Q: The target is a bacterial acyl-CoA-binding protein: MSDLASLFQTAQDEVVKLNDAPDVQTKLKLYALFKQASEGDVSGDRPGAINFVAQAKYDAWAKLKGVSSDGAKQQYIDLVEELKRNDS

The starting antibody Fv is: VH: EVQLVESGGGVVQPGGSLRLSCVASGFTFSISEDNWVRQAPGKGLEWVAFVIELNNKEYYAESVRGRFTISRDDSKNTVFLQMDSLRPEDTAIYYCAKDWEDLSSEDSGSLEQHWGQGTLVTVSS VL: QSALTQPASVSGSPGQSITISCTGTSSDVGRIDSVSWYRQHPGEAPKAIIFDVNKRPSGISNRFSGSKFGNTASLTISGLQAEDEADYYCAADTADGLLLFGGGTKVTVL

Computed backbone of the complex, before any changes:
């Protein structure tokens, strides 16, 4: 298992254990980075307006189009480490 | 396990004010809509207000518009209902309720709902 | 405003199936596509039993099912049990995105 893949898995395990909830934009960025790292560029149709959360998730993922899997993993790890430093 | 705990209810005279709080725990990696729903004694459920975490837009029932204000403190995972110009018809148990989606799951299309146990507001002379 | 109409009461015997209706009363109110159902036992907080018309939250018995046809949503309780005796509320979004509850249905198990 590569060092990056191991760190990415550790970051995923740690993010759900934070005491302080990140703000909504940070939550969406984490989701988007996870999807980009795991599945690549966004796929499927943009959800309809009535599904506000689903649209926001799609749009956040779409902003990462073209980011490599390894790049997305590193950004995810860095963001989780920042959140841990600021956690109560 | 998720929890919602309301507080701030009490007895107040007409024209008075109260501020309700709803503290949430167990929702760390989710996106939610936060609601206040009330139930007058012996009556059905009436939606009062909600706020959408995604964009902070606030919505109010006509019966409370201009008198009640919903707000959020993201740092403490708390939702408030400021109630001003209270009337006897505002007497009710006030529940907070959270519609939320867990972002930690691969299948993120599942919505969950959770309700607190309520706090009693009595408006009487 | 009671923009969602429910029967005031429904009754049945243990083991039977009952159905509670929830009908939108105007075109700008009650989008049945997002209807949810709540059960409330006396002295307790409401509990969601159906969302998105026909989906059950975790821990809700498959005896509860939801459906819709036209502007009417239905909650069906099969294999009726004494614990099902409660008040049941539908809720739906208006065209403006506001939330409305139906007037409630008292279910009695005979």

Where is the site?

A: It is mostly helical, including target Val24, Lys27, Phe34, Phe52, Val53 and Lys57, with Ile50 in a loop. Numbering is sequential along each chain. All structures and outcomes here are computed, not measured. Each mutant is built on the baseline, the best design so far, and its changes carry forward only if it ranks better.

Q: I'm tempted to drop heavy-chain Ile31 to Leu with Ser108 to Thr. Would I miss a better binder?

A: No, predicted binding is about the same. In CDR-H1, Leu31 keeps target Val24 but loses Leu28 and Val53, while heavy-chain Leu54 picks up Val53, perhaps compensating. In CDR-H3, Thr108 gives up only faint contacts.

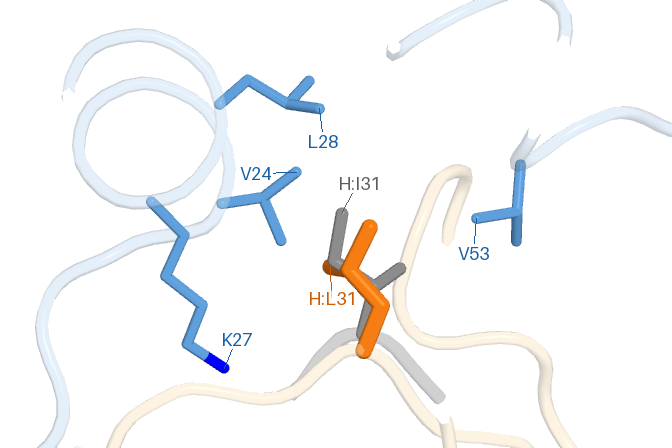
Heavy-chain Ile31 to Leu, old side chain gray and new orange, with target Val24, Lys27, Leu28 and Val53 in blue. The close-ups each come from a single predicted structure, whose polar contacts are dashed; a bond that most other predictions lack is treated as absent in the text.

Q: Is light-chain Arg31 to Asn expected to increase affinity?

A: No real difference is expected. This CDR-L1 arginine only grazes target Ile50, so losing that contact apparently costs little.

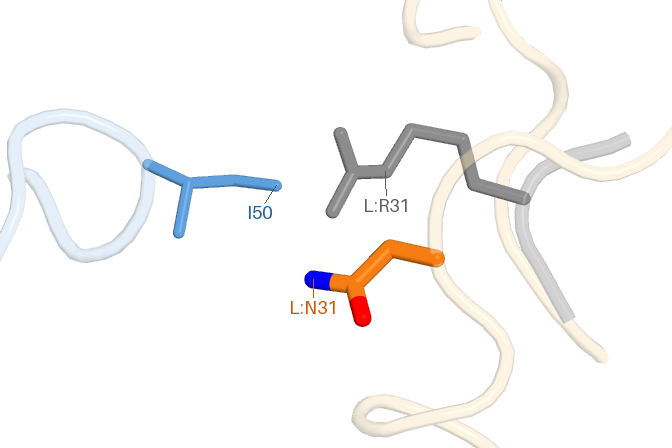
Light-chain Arg31 to Asn, with target Ile50.

Q: Does heavy-chain Asp102 to Pro with light-chain Asp93 to Arg hurt binding?

A: No, it is predicted to help, and both join the baseline. Neither aspartate has a steady target contact. Now Arg93 in CDR-L3 lies against target Ile50, and Pro102 brushes target Lys57 and may stiffen CDR-H3. Either could be responsible.

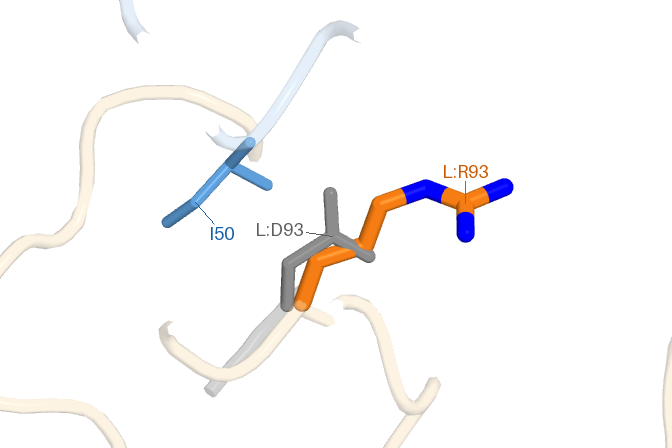
Light-chain Asp93 to Arg, with target Ile50 and the old binder laid onto the new pose.

Q: How should heavy-chain Ser30 to Thr with Leu103 to Val affect complex formation?

A: It is predicted to be essentially unaffected. Position 30 keeps its backbone hydrogen bond to target Lys27. The shorter Val103 loses target Tyr31 but still reaches Lys27 and Lys57.

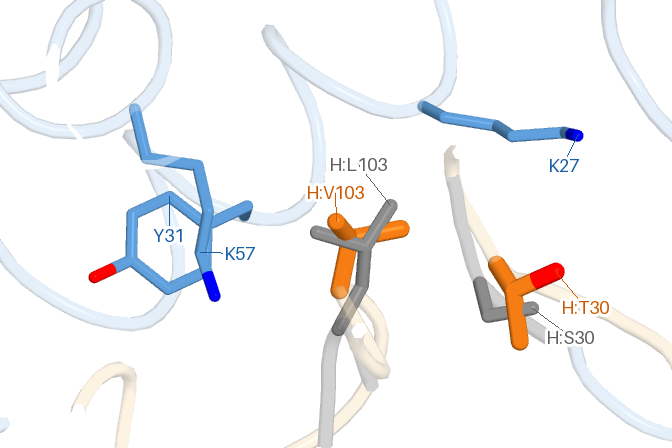
Heavy-chain Leu103 to Val and Ser30 to Thr, with target Lys27, Tyr31 and Lys57.

Q: Would I miss a better binder by skipping heavy-chain Ser108 to Glu and Gly109 to His with light-chain Thr94 to Ser?

A: No, modelled binding is similar. Glu108 turns a faint contact with target Tyr31 into a hydrogen bond, without evident net benefit. His109 and Ser94 have no steady target partner.

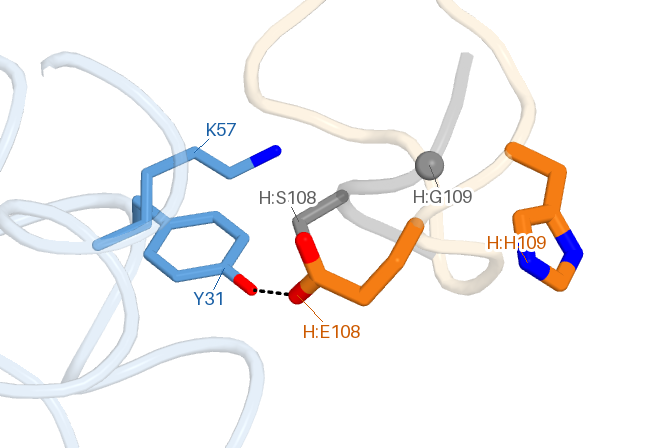
Heavy-chain Ser108 to Glu and Gly109 to His, with target Tyr31 and Lys57.

Q: Should heavy-chain Leu54 to Met with Leu103 to Ile raise affinity?

A: No, a large decrease is expected. In the baseline, Leu54 in CDR-H2 rests on target Phe52 and Ala56, and Leu103 on target Lys27, Tyr31 and Lys57. Leucine's shape may matter, but the mutant cannot be placed reliably, so contacts cannot explain the drop.

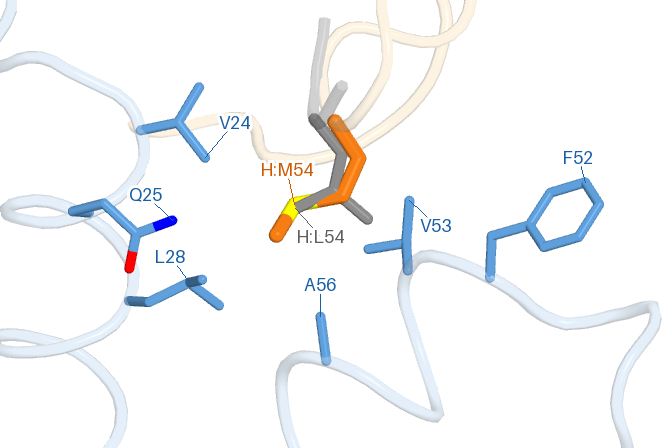
Heavy-chain Leu54 to Met, with target Val24, Leu28, Phe52, Val53 and Ala56.

Q: Does heavy-chain Ile52 to Leu with Glu106 to Gln hurt binding?

A: No, predicted binding improves, and both are kept. Position 52 meets target Phe52 either way, and neither residue at 106 holds the target steadily. Heavy-chain Phe29 gains target Val15, while heavy-chain Glu101 loses packing against target Lys57. These contacts leave the gain unexplained.

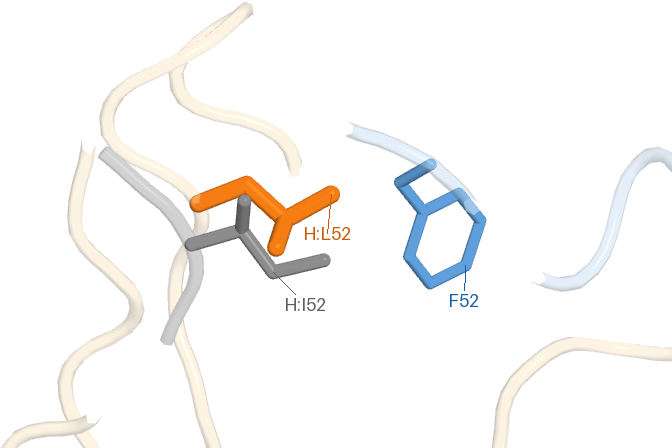
Heavy-chain Ile52 to Leu, with target Phe52.

Q: What is predicted for heavy-chain Leu54 to Tyr with Asp107 to Leu?

A: Complex formation is predicted to be disfavoured. Tyr54 keeps target Ala56 but loses Phe52, and Leu107 forfeits the aspartate's salt bridge with target Lys57. A poorly fitting ring, the missing charge or both could be to blame.

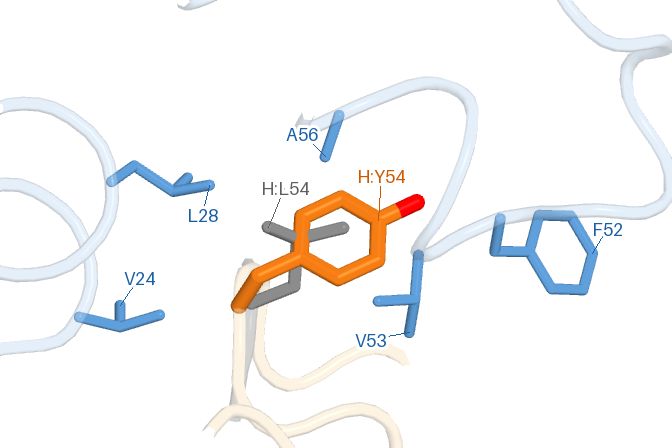
Heavy-chain Leu54 to Tyr, with target Val24, Leu28, Phe52, Val53 and Ala56.

Q: If I drop heavy-chain Glu53 to Ile with Tyr59 to Met, do I miss a better binder?

A: No, predicted binding declines sharply. Ile53 still touches target Val24 but cannot form the salt bridge with Lys27, a plausible cause. Met59 loses a faint contact with target Phe52, and heavy-chain Leu54, Glu101 and Leu103 also lose packing.

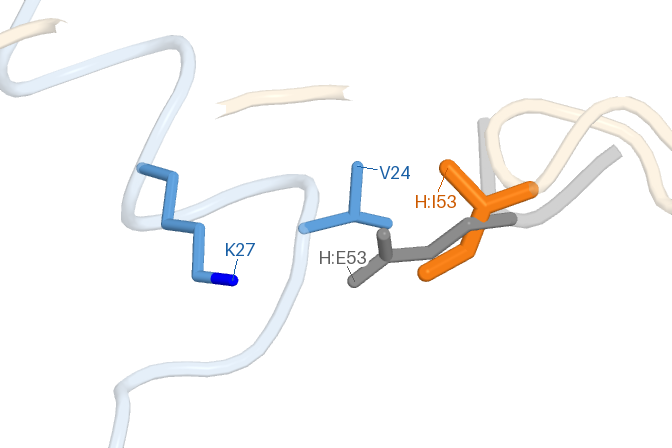
Heavy-chain Glu53 to Ile, with target Val24 and Lys27.

Q: Are heavy-chain Thr28 to Ile and Glu101 to Tyr with light-chain Ile32 to His expected to increase affinity?

A: Yes, an increase is expected, and all three enter the baseline. Tyr101 stays on target Val53 while giving up a salt bridge with Lys57, and position 28 still lacks steady contact. His32 newly meets target Ile50, where light-chain Arg93 regains its hold. Heavy-chain Glu33 gains target Val53, though heavy-chain Ser105 loosens from target Phe34. Better hydrophobic coverage may outweigh the losses.

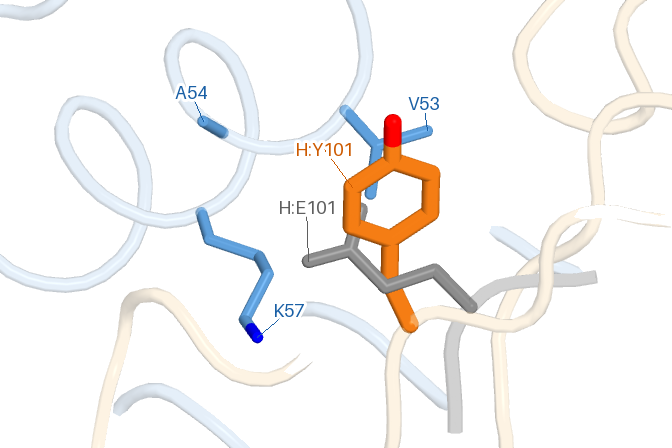
Heavy-chain Glu101 to Tyr, with target Val53, Ala54 and Lys57.

Q: Does heavy-chain Ser104 to His hurt binding?

A: No, it is predicted to help, and it carries forward. Serine only skims target Phe34, whereas histidine sits against target Gln12 and Phe34 and hydrogen-bonds to Tyr76. A ring with polar nitrogens seems to suit this aromatic, partly polar patch. Heavy-chain Ile31 also replaces Phe29 against target Lys27.

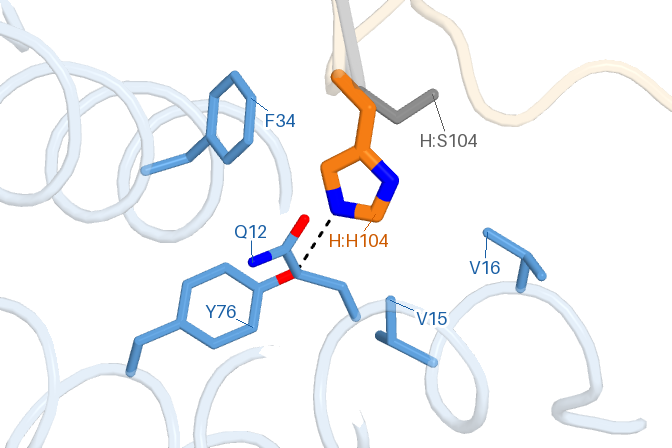
Heavy-chain Ser104 to His, with target Gln12, Val15, Val16, Phe34 and Tyr76.

Q: Predict the outcome of heavy-chain Phe29 to His, Glu53 to His and Leu54 to Phe.

A: Complex formation is predicted to be strongly disfavoured. The more polar His29 keeps target Val16 but loses Val15, Pro22 and Leu30. His53 touches target Val24 without the bridge to Lys27. Phe54 adds target Val24, Val53 and a backbone hydrogen bond to Gln25, apparently too little to compensate.

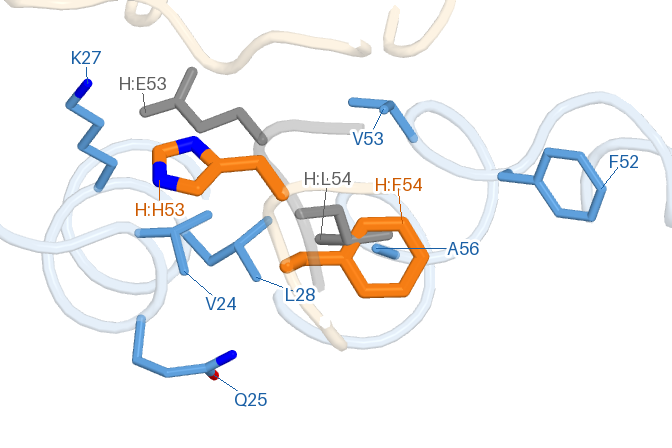
Heavy-chain Leu54 to Phe and Glu53 to His, with target Val24, Gln25, Lys27, Phe52, Val53 and Ala56.

Q: Would leaving out heavy-chain Ser105 to Thr cost me a better binder?

A: No, modelled binding declines. Both residues lightly touch target Tyr31, Phe34 and Lys35, but threonine loses a faint contact with Lys57. Its extra methyl may disturb the loop, though the contacts offer little explanation.

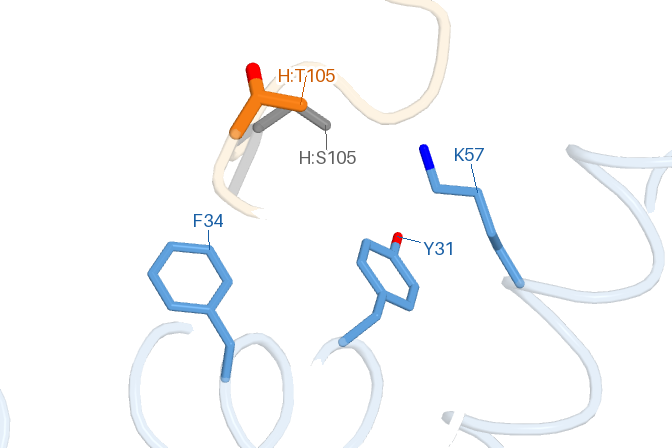
Heavy-chain Ser105 to Thr, with target Tyr31, Phe34 and Lys57.

Q: Should heavy-chain Glu53 to Gln with Ser105 to Asn increase affinity?

A: No, a decrease is expected. Neutral Gln53 meets target Val24 but loses the salt bridge with Lys27. Asn105 makes only glancing contacts, and neighbouring His104 loses target Phe34 and Tyr76. Either loss could matter.

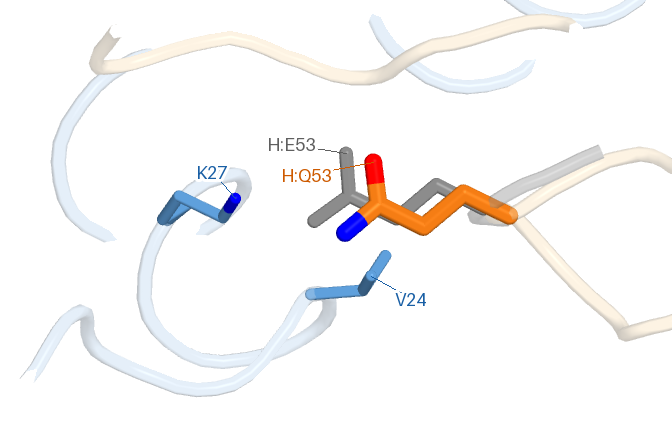
Heavy-chain Glu53 to Gln, with target Val24 and Lys27.

Q: Does heavy-chain His104 to Arg with Gln106 to Ser hurt binding?

A: Yes, it is predicted to hurt. Arg104 reaches target Val16 and hydrogen-bonds to the Gln12 backbone, but abandons Phe34 and Tyr76, which may prefer the ring. Ser106 trades a backbone hydrogen bond with target Lys35 for a hydrogen bond to Glu39.

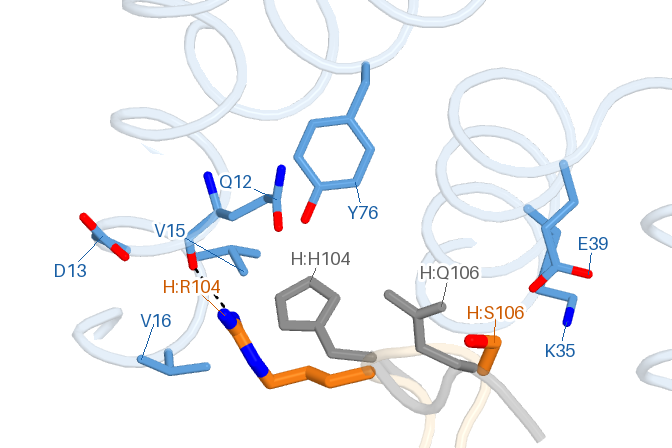
Heavy-chain His104 to Arg and Gln106 to Ser, with target Gln12, Val16, Lys35, Glu39 and Tyr76.

Q: How should heavy-chain Glu33 to Ile with Ser108 to Pro affect complex formation?

A: It is predicted to be favoured, making this the baseline. Ile33 replaces a charge beside target Val53 with a matching hydrophobic group. Where serine hardly reaches the target, Pro108 nestles against target Ala54 and Tyr58, with a backbone hydrogen bond to Lys57. Heavy-chain Leu54, Tyr59 and Ser105 gain contacts too. Either change may contribute.

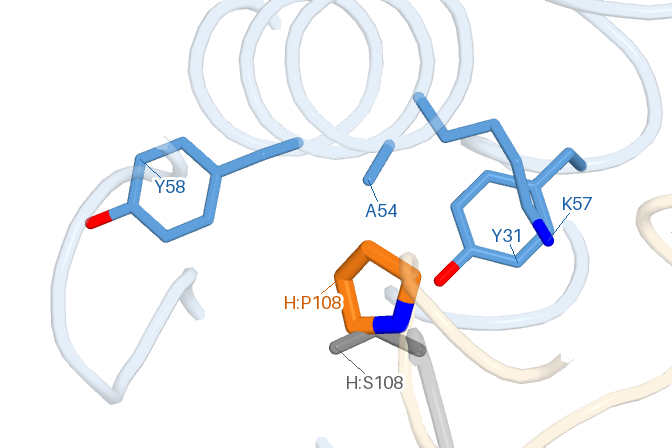
Heavy-chain Ser108 to Pro, with target Tyr31, Ala54, Lys57 and Tyr58.

Q: Would dropping heavy-chain Gln106 to Asn mean missing a better binder?

A: No, predicted binding is about the same. The backbone hydrogen bond to target Lys35 survives, so the amide's reach seems unimportant.

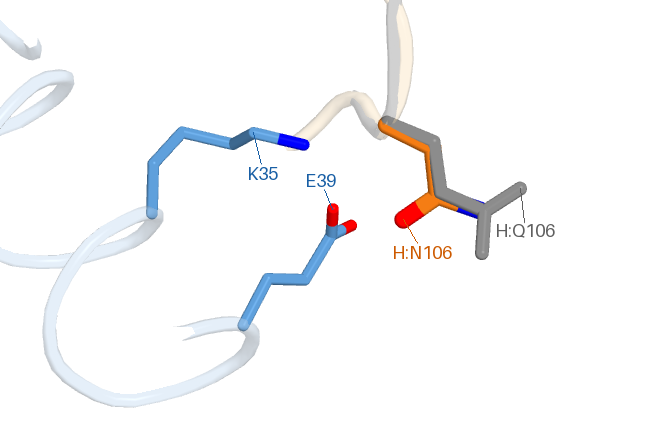
Heavy-chain Gln106 to Asn, with target Lys35 and Glu39.

Q: Is heavy-chain Leu52 to Ile expected to increase affinity?

A: No, little difference is expected, so leucine stays. Both isomers lie against target Phe52. This reversal hints that the earlier paired gain owes more to heavy-chain Gln106, though the surroundings now differ.

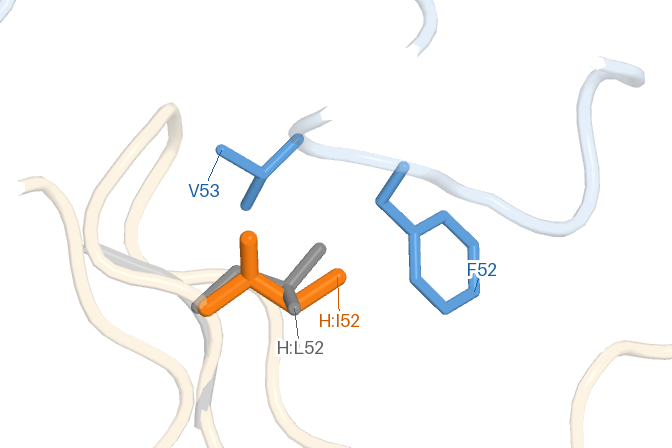
Heavy-chain Leu52 to Ile, with target Phe52 and Val53.

Q: Which design is best overall?

A: It carries heavy-chain Ile28, Ile33, Leu52, Tyr101, Pro102, His104, Gln106 and Pro108, plus light-chain His32 and Arg93. Its interface is confidently modelled, and its predicted binding is far better than the start's. Its sequence is: VH: EVQLVESGGGVVQPGGSLRLSCVASGFIFSISIDNWVRQAPGKGLEWVAFVLELNNKEYYAESVRGRFTISRDDSKNTVFLQMDSLRPEDTAIYYCAKDWYPLHSQDPGSLEQHWGQGTLVTVSS VL: QSALTQPASVSGSPGQSITISCTGTSSDVGRHDSVSWYRQHPGEAPKAIIFDVNKRPSGISNRFSGSKFGNTASLTISGLQAEDEADYYCAARTADGLLLFGGGTKVTVL

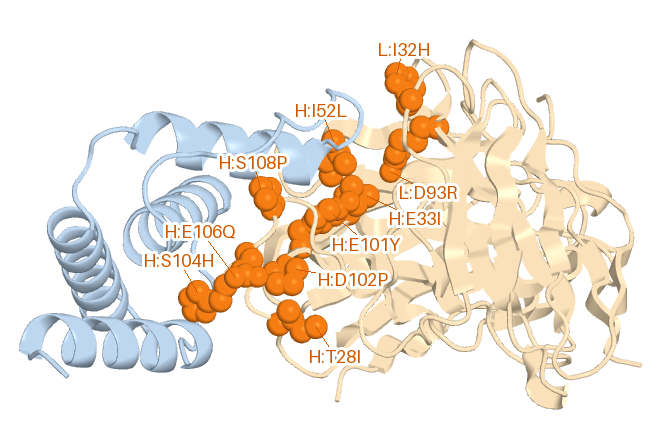
The final complex, target pale blue and binder pale orange, with side chains that differ from the start as orange spheres.

Q: What does this target want from a binder?

A: The predictions favour covering its hydrophobic patches. Heavy-chain Phe29 covers target Val15, Val16, Pro22 and Leu30. Aliphatic heavy-chain residues at 31, 33, 52 and 54 and aromatic ones at 50, 59 and 101 surround target Phe52 and Val53, while light-chain His32 and Arg93 cover target Ile50.

They also favour specific heavy-chain partners: acidic Glu53 for target Lys27, the polar ring of His104 for target Phe34 and Tyr76, and small Ser105 plus prolines at 102 and 108 around target Lys57.

On the heavy chain, they argue against enlarging Ser105, removing the charge at 53, or replacing Phe29, Leu54 or His104. Only the first warning rests on an isolated change; the others are inferred from combined mutants.